Our target is an arthropod protein annotated as probable prefoldin subunit 6. The site in question combines a helical face, where acidic and hydrophobic side chains alternate, with a neighbouring β-strand and the loop between them.

The target sequence was: MAENDLSKTTTLRSQLDGQLNENKVVKEELDRLDSSAVVYKLIGPALIKQDFEEARQNVNKRIDYIQQEIKRHEGNIEDVEKKAEEKRESIGKLQQQMQQIMIKQSQESQ

The starting binder was this 114-residue nanobody: QVQLQESGGGLVQAGGSLRLSCAASGSLSGFYAAGWYRQAPGKQREFVAISGPWEITYAGSVKGRFTISRDNAKNTVYLQMNSLEPEDTAVYYCNVRSPDSEYWGQGTQVTVSA

Backbone model:
């Protein structure tokens, strides 16, 4: 359960990283250009002309959104790791307690 | 590392057409954008066109005359230049970009005579 949840969260984080990288490249492209540049968005088989400043604003908004999602998933990973560490510690304590009980039981039967 | 090689330049009369090609020495799948810039003698290098992950952008001066395209199977970027003018005379450079890397070709000369 915890390992499967961590794998899913890590996969989603990787997908968000890819999306962030794409948008960062587009932002750098647009930031280097002046408003005389003509931007077209690919929508299926069509090219749709976009207002240059709206295109820049939309890329910035997407970057902000993706960065927020990455922070959320990083928090989830930390939480899952903390829970896994707590469970390992609990198992270790129980194993130690069982060994102590077994030693006492062996000593009492002698 | 990626190496880029431009081809297709040459001498053409005004009103003519040329198609530039830029072949990459490796997969372009790791690069989010590929494009073209140009530099005329005594001028700064200027933007011409770029094909990004989900957008295509042209300089205003070439809108409607130039078309950028990609052939992912051949790892090649093209620039179709129509209705060429003497002011389009320049060395044309191919460029590819990722978040951490930027590579340039050596350039190909385009000369448009009146």
């Amino acid at each position: 359960m915890a390992e499967n949840d961590l794998s899913k969260t890590t996969t989603l984080r990787s997908q968000l990283d890819g999306q962030l990288n794409e948008n960062k490249v587009v932002k750098e492209e647009l930031d280097r250009l002046d408003s005389s540049a003509v931007v077209y968005k690919l929508i299926g088989p069509a090219l749709i002309k976009q207002d240059f400043e709206e295109a820049r604003q939309n890329v910035n908004k997407r970057i902000d959104y993706i960065q927020q999602e990455i922070k959320r998933h990083e928090g989830n990973i930390e939480d899952v790791e903390k829970k896994a560490e707590e469970k390992r510690e609990s198992i270790g304590k129980l194993q130690q307690q069982m060994q102590q009980i077994m030693i006492k039981q062996s000593q009492e039967s002698q | 590392q990626v190496q880029l090689q431009e081809s297709g330049g040459g001498l053409v009369q005004a009103g003519g057409s040329l198609r530039l090609s830029c072949a990459a020495s490796g997969s372009l799948s790791g690069f989010y954008a590929a494009g073209w810039y140009r530099q005329a003698p005594g001028k700064q290098r200027e933007f011409v066109a770029i094909s990004g992950p989900w957008e295509i952008t042209y300089a205003g001066s070439v809108k409607g005359r130039f078309t950028i395209s990609r052939d992912n199977a051949k790892n090649t970027v093209y620039l179709q230049m129509n209705s060429l003018e003497p002011e389009d005379t320049a060395v044309y450079y191919c460029n590819v970009r990722s978040p951490d890397s930027e590579y340039w070709g050596q350039g190909t000369q385009v000369t448009v005579s009146a």

Every structure was generated by a model, and every binding effect was predicted rather than measured. I number residues sequentially along each chain, without an antibody scheme.

At the outset, the binder's CDR2 lay along the target's strand, while CDR1 and CDR3 met the helix. Each trial introduced mutations into the best design so far and was judged against it.

The first trial paired p.Ile56Arg with p.Tyr58Asp in CDR2, and in terms of binding, this presumably made the nanobody far inferior. The original residues had made backbone hydrogen bonds to the target's strand, with their side chains against its Leu47 and Tyr40, respectively. The variant could not be placed reliably. Charges may have suited that hydrophobic surface poorly.

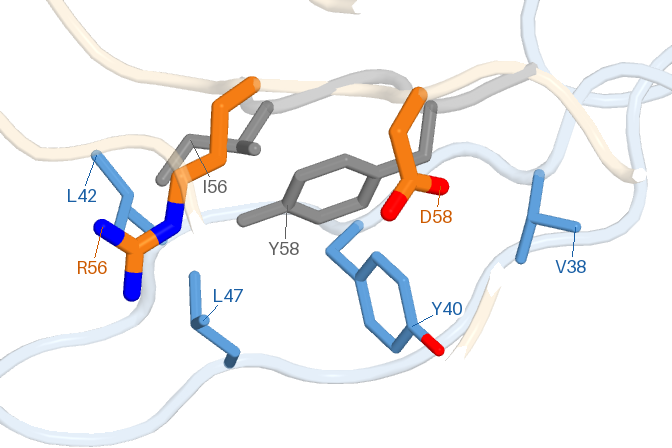
Here p.Ile56Arg and p.Tyr58Asp are overlaid on the earlier pose, with old side chains gray, new ones orange, and target Val38, Tyr40, Leu42 and Leu47 blue. Throughout, dashed lines are the polar contacts of just the one model drawn; the text goes by what most predictions agree on, which may be fewer bonds.

My read on p.Trp54Gly, also in CDR2, was a probable large loss in affinity. The tryptophan had rested against target Val26 and Arg62 while its backbone bonded to Leu42. With glycine, no convincing complex emerged, plausibly because a broad contact surface was gone and the loop was floppier.

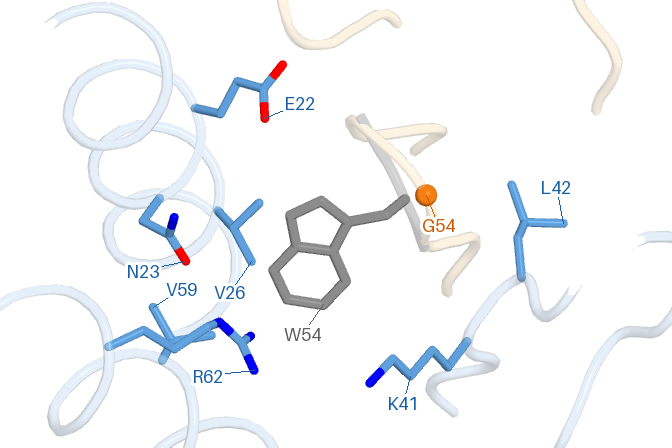
The p.Trp54Gly variant is laid onto the earlier pose near target Val26, Leu42 and Arg62.

With p.Ile56Phe and p.Tyr58Asn, the predicted interaction suffered badly. These were again the positions facing target Leu47 and Tyr40, and the binding mode became uncertain. Even uncharged replacements failed as a pair, so side-chain shape may have mattered too.

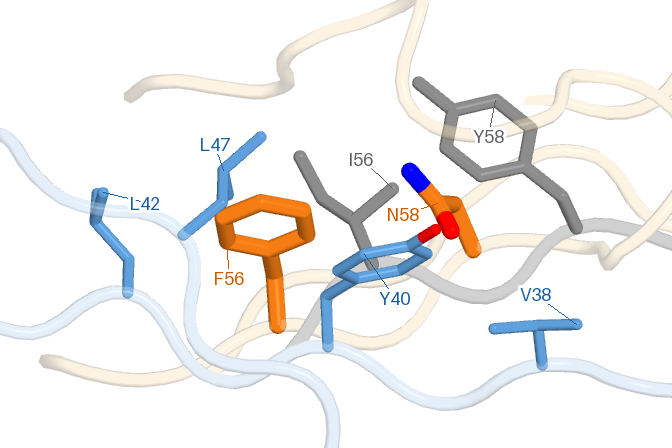
Mutations p.Ile56Phe and p.Tyr58Asn appear beside target Val38, Tyr40 and Leu47.

For p.Glu102Leu, in CDR3, the verdict was a likely looser binder. The glutamate had formed a salt bridge with target Arg32, which leucine could not supply. That might explain the loss, although the variant's placement was unreliable.

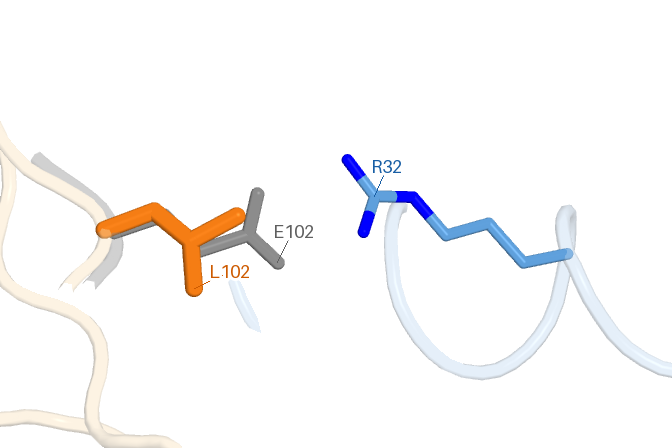
The p.Glu102Leu variant is superimposed on the earlier pose beside target Arg32.

The p.Thr57Val substitution in CDR2 enhanced predicted affinity and was carried forward. Threonine had touched target Val39; valine kept that contact and also reached Leu30. Replacing a hydroxyl with a methyl apparently suited this greasy patch. Elsewhere, binder Ala33 and Tyr37 met target Val25 and Glu29, respectively, and binder Tyr32 traded its packing for a backbone hydrogen bond to target Glu22.

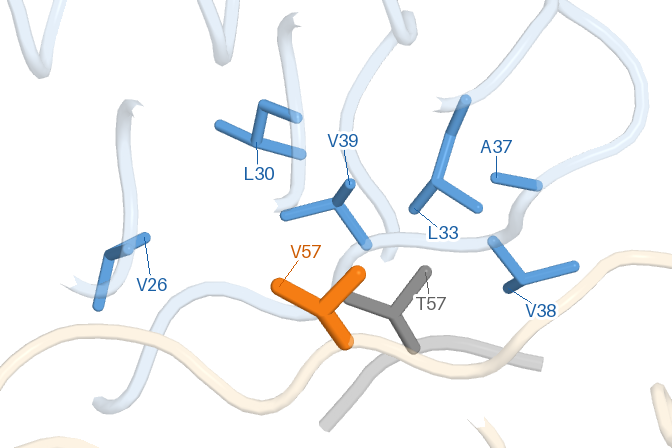
Here p.Thr57Val sits among target Leu30, Leu33 and Val39.

Binding was next computed for p.Gly52Arg, which hurt it severely. This CDR2 glycine had only grazed target Leu42, and the variant found no dependable fit. I suspect a long, charged side chain was hard to accommodate there.

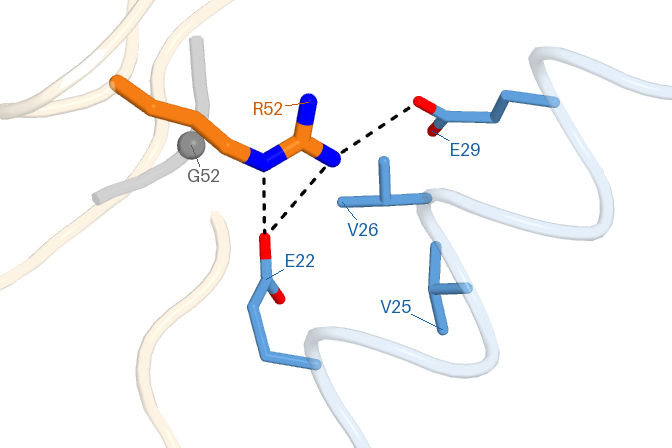
Mutation p.Gly52Arg is shown with target Glu22, Val25, Val26 and Glu29.

Together, p.Tyr32Glu in CDR1 and p.Gly52Ser presumably made a binder far inferior to the best design so far. Binder Tyr32 had been hydrogen-bonded to target Glu22, so a glutamate there might have been repelled. With two mutations and no trustworthy structure, though, the cause stayed open.

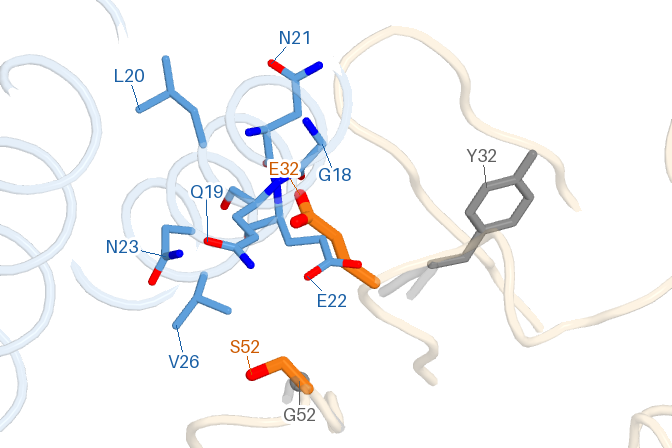
Mutations p.Tyr32Glu and p.Gly52Ser are overlaid on the earlier pose near target Asn21, Glu22 and Val26.

My read on the CDR2 pair p.Ile50Tyr and p.Glu55Thr was probably no real difference, and neither was kept. Tyrosine reached target Glu29, where isoleucine had merely brushed Val25. Threonine met target Val26, giving up the glutamate's contact with Val39 and its salt bridge to Arg62. The contact changes at binder positions 32, 33 and 37 also reversed. Gains and losses may have cancelled.

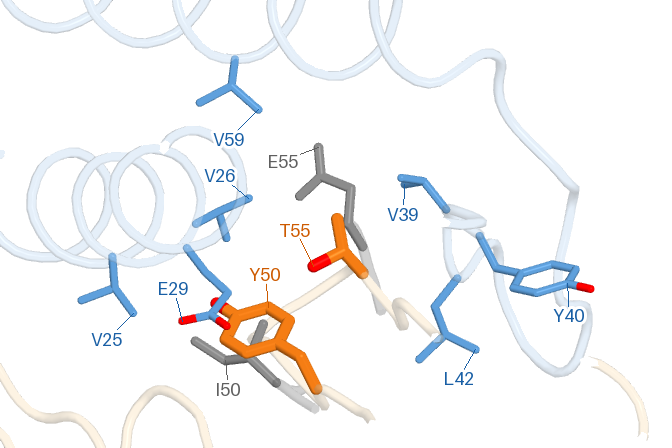
Here p.Ile50Tyr and p.Glu55Thr appear with target Val26, Glu29 and Val39.

With p.Arg97Phe, in CDR3, the modelled interaction suffered greatly. Arginine had lain against target Val25 and formed salt bridges with Glu28 and Glu29. The variant could not be positioned with confidence, perhaps because a rigid aromatic ring fitted that largely polar surface poorly.

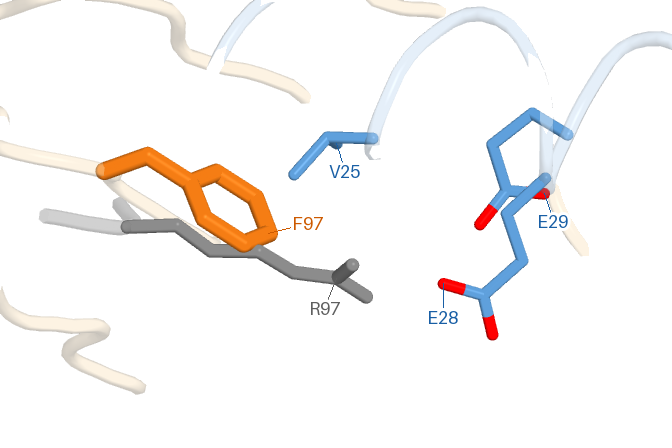
The p.Arg97Phe variant is laid onto the earlier pose by target Val25, Glu28 and Glu29.

For p.Glu55Ser with p.Ile56Tyr, the outcome was likely looser binding. Serine only skimmed the strand and lost the salt bridge to target Arg62. Tyrosine preserved the backbone bond to target Tyr40 and the contact with Leu47, but lost isoleucine's contact with Leu42. Either mutation could have been responsible.

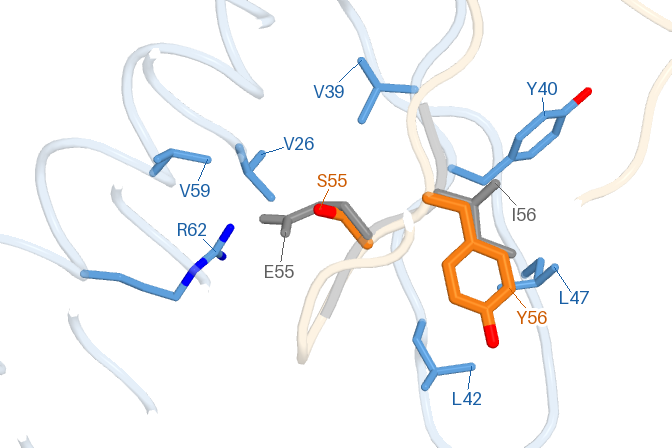
Mutations p.Glu55Ser and p.Ile56Tyr are drawn with target Tyr40, Leu42, Leu47 and Arg62.

The p.Tyr32Val substitution reduced predicted affinity. Valine leaned on target Glu22 and Val25, but the backbone hydrogen bond to Glu22 disappeared, and binder Ala33 lost its hold on target Val25. The new packing seemingly did not repay those losses.

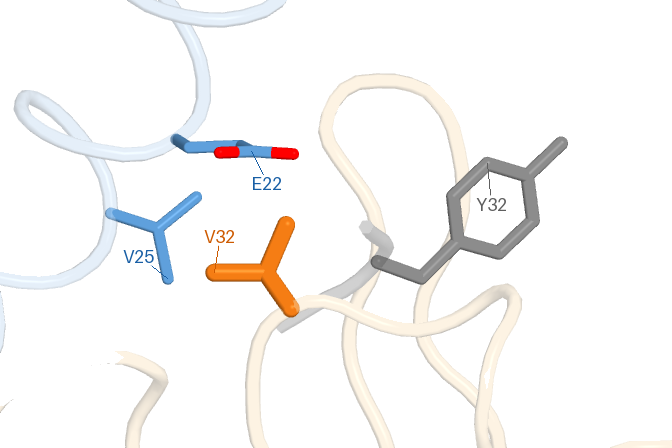
Here p.Tyr32Val is seen beside target Glu22 and Val25.

Binding was then computed for p.Phe31Pro with p.Pro53Tyr, which helped it, and both were kept. In CDR1, position 31 moved its contact from target Glu22 to Gly18, whose lack of a side chain could let proline come close. In CDR2, position 53 exchanged packing against target Glu22 for a backbone hydrogen bond to it. Removing a proline frees a backbone NH, which may have contributed, though neither mutation was tested alone.

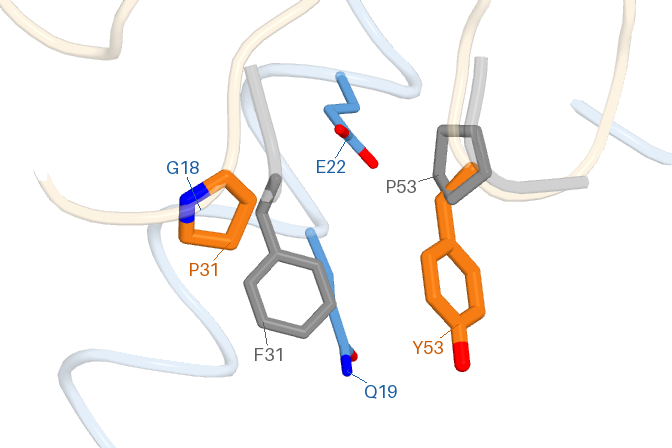
Mutations p.Phe31Pro and p.Pro53Tyr appear with target Gly18, Gln19 and Glu22.

Combining p.Gly52Val with p.Arg97His presumably left the binder far inferior. The glycine had lightly touched target Glu22, Val26 and Leu42, while the arginine had paired with target Glu28 and Glu29. No credible complex was found. Histidine, like phenylalanine, put a ring at position 97, but this trial could not apportion blame.

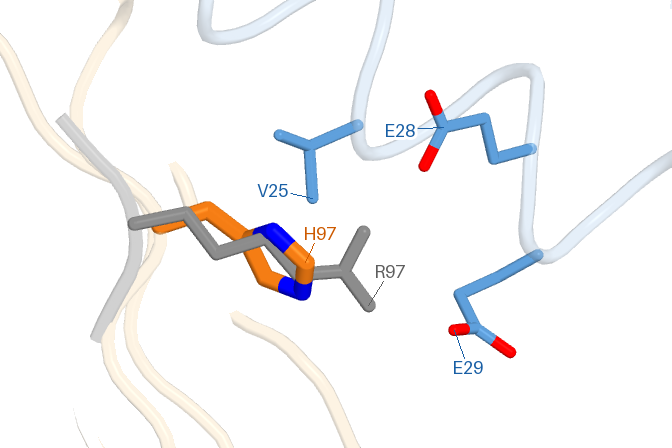
Mutation p.Arg97His is superimposed on the earlier pose near target Val25, Glu28 and Glu29.

My read on p.Gly52Val with p.Glu55Gly was a probable gain in affinity, and this became the best design so far. Valine settled against target Glu22 and Val26, which glycine had scarcely reached. Position 55 gave up target Val39 and the Arg62 salt bridge. Binder Tyr53 gained packing against target Gln19 and Glu22 and a hydrogen bond to Asn23, while binder Trp54 and Ile56 shed some contacts. So valine could fit at 52. Either histidine had caused the previous failure, or valine needed the freedom that glycine gave at 55.

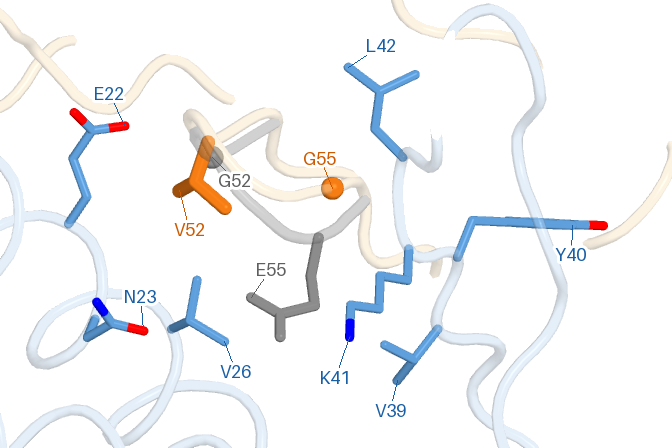
Here p.Gly52Val and p.Glu55Gly are shown with target Glu22, Val26, Val39 and Leu42.

With p.Arg97Asn, the predicted interaction was essentially unaffected, and arginine stayed. Asparagine lost the salt bridge to target Glu28, but retained the Val25 contact and the backbone bond to Asn21, and added a further hydrogen bond to Asn21. Evidently a neutral polar group could stand in for the charge.

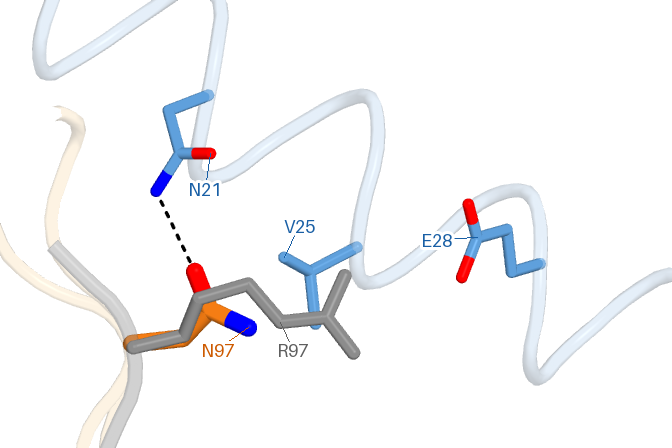
Mutation p.Arg97Asn is drawn beside target Asn21, Val25 and Glu28.

For p.Tyr53Ser, binding was likely on par with the best design so far, which remained unchanged. Serine lost the ring's packing and the bond to target Asn23, but kept the backbone bond to Glu22 and added another hydrogen bond there. Binder Pro31 also reached that glutamate. This suggested that the backbone at 53 mattered more than the ring.

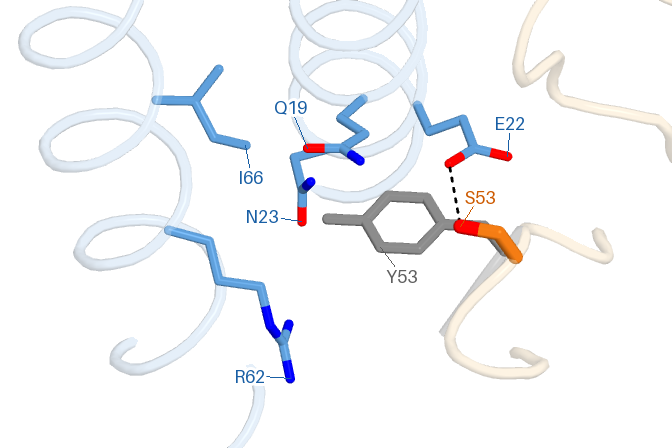
Here p.Tyr53Ser appears with target Gln19, Glu22 and Asn23.

The p.Pro31Phe and p.Trp54Gly substitutions sharply reduced expected affinity. Proline had touched target Gly18, and tryptophan had spanned target Val26, Val39, Val59 and Arg62 while hydrogen-bonding to Asn23. The variant's position was unresolved. Because p.Trp54Gly alone had been so damaging earlier, it was the likelier cause.

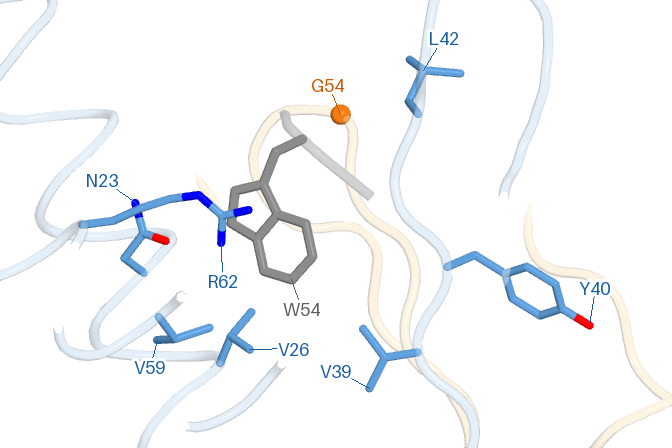
Mutation p.Trp54Gly is overlaid on the earlier pose among target Val26, Val39, Val59 and Arg62.

Binding was computed for p.Tyr32Asn with p.Trp54Met, which hurt it. Position 32 stayed in only faint contact with target Glu22. Methionine held the backbone bond to target Leu42 and the Arg62 contact, but lost the valines and Asn23, and binder Tyr53 lost contacts too. A slender side chain may have only partly replaced the indole, although its effect was not isolated.

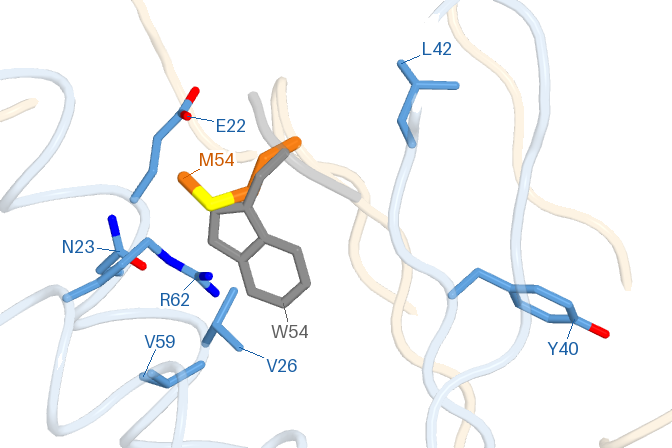
Mutation p.Trp54Met is shown with target Asn23, Val26, Leu42 and Arg62.

The best design overall therefore carried p.Phe31Pro, p.Gly52Val, p.Pro53Tyr, p.Glu55Gly and p.Thr57Val. Its interface was modelled with confidence, and it was predicted to bind far better than the starting nanobody.

Its sequence was: QVQLQESGGGLVQAGGSLRLSCAASGSLSGPYAAGWYRQAPGKQREFVAISVYWGIVYAGSVKGRFTISRDNAKNTVYLQMNSLEPEDTAVYYCNVRSPDSEYWGQGTQVTVSA

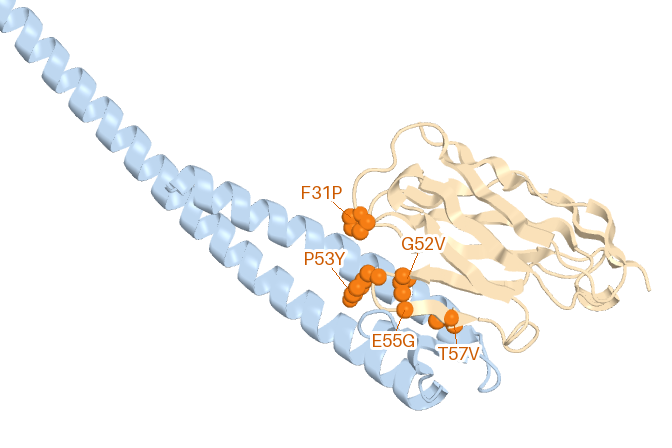
The whole complex shows the target in pale blue and the binder in pale orange, with side chains changed from the start as orange spheres.

So what does this target want? The predictions favored a CDR2 whose backbone paired with the target's strand through binder positions 54, 56 and 58. They favored tryptophan at 54, against the target's valines, and Ile56 and Tyr58 over the strand's hydrophobic side chains. Compact valines suited binder position 57 and, alongside Gly55, position 52.

Along the helix, they favored a backbone hydrogen bond from binder position 53, where tyrosine or serine served in the company of Pro31. Position 97 took a polar arginine or asparagine, and glutamate was preferred to leucine at 102. The changes they argued against were shrinking the binder's Trp54, replacing its Ile56 and Tyr58 together, and putting arginine at 52, valine at 32 or an aromatic ring at 97.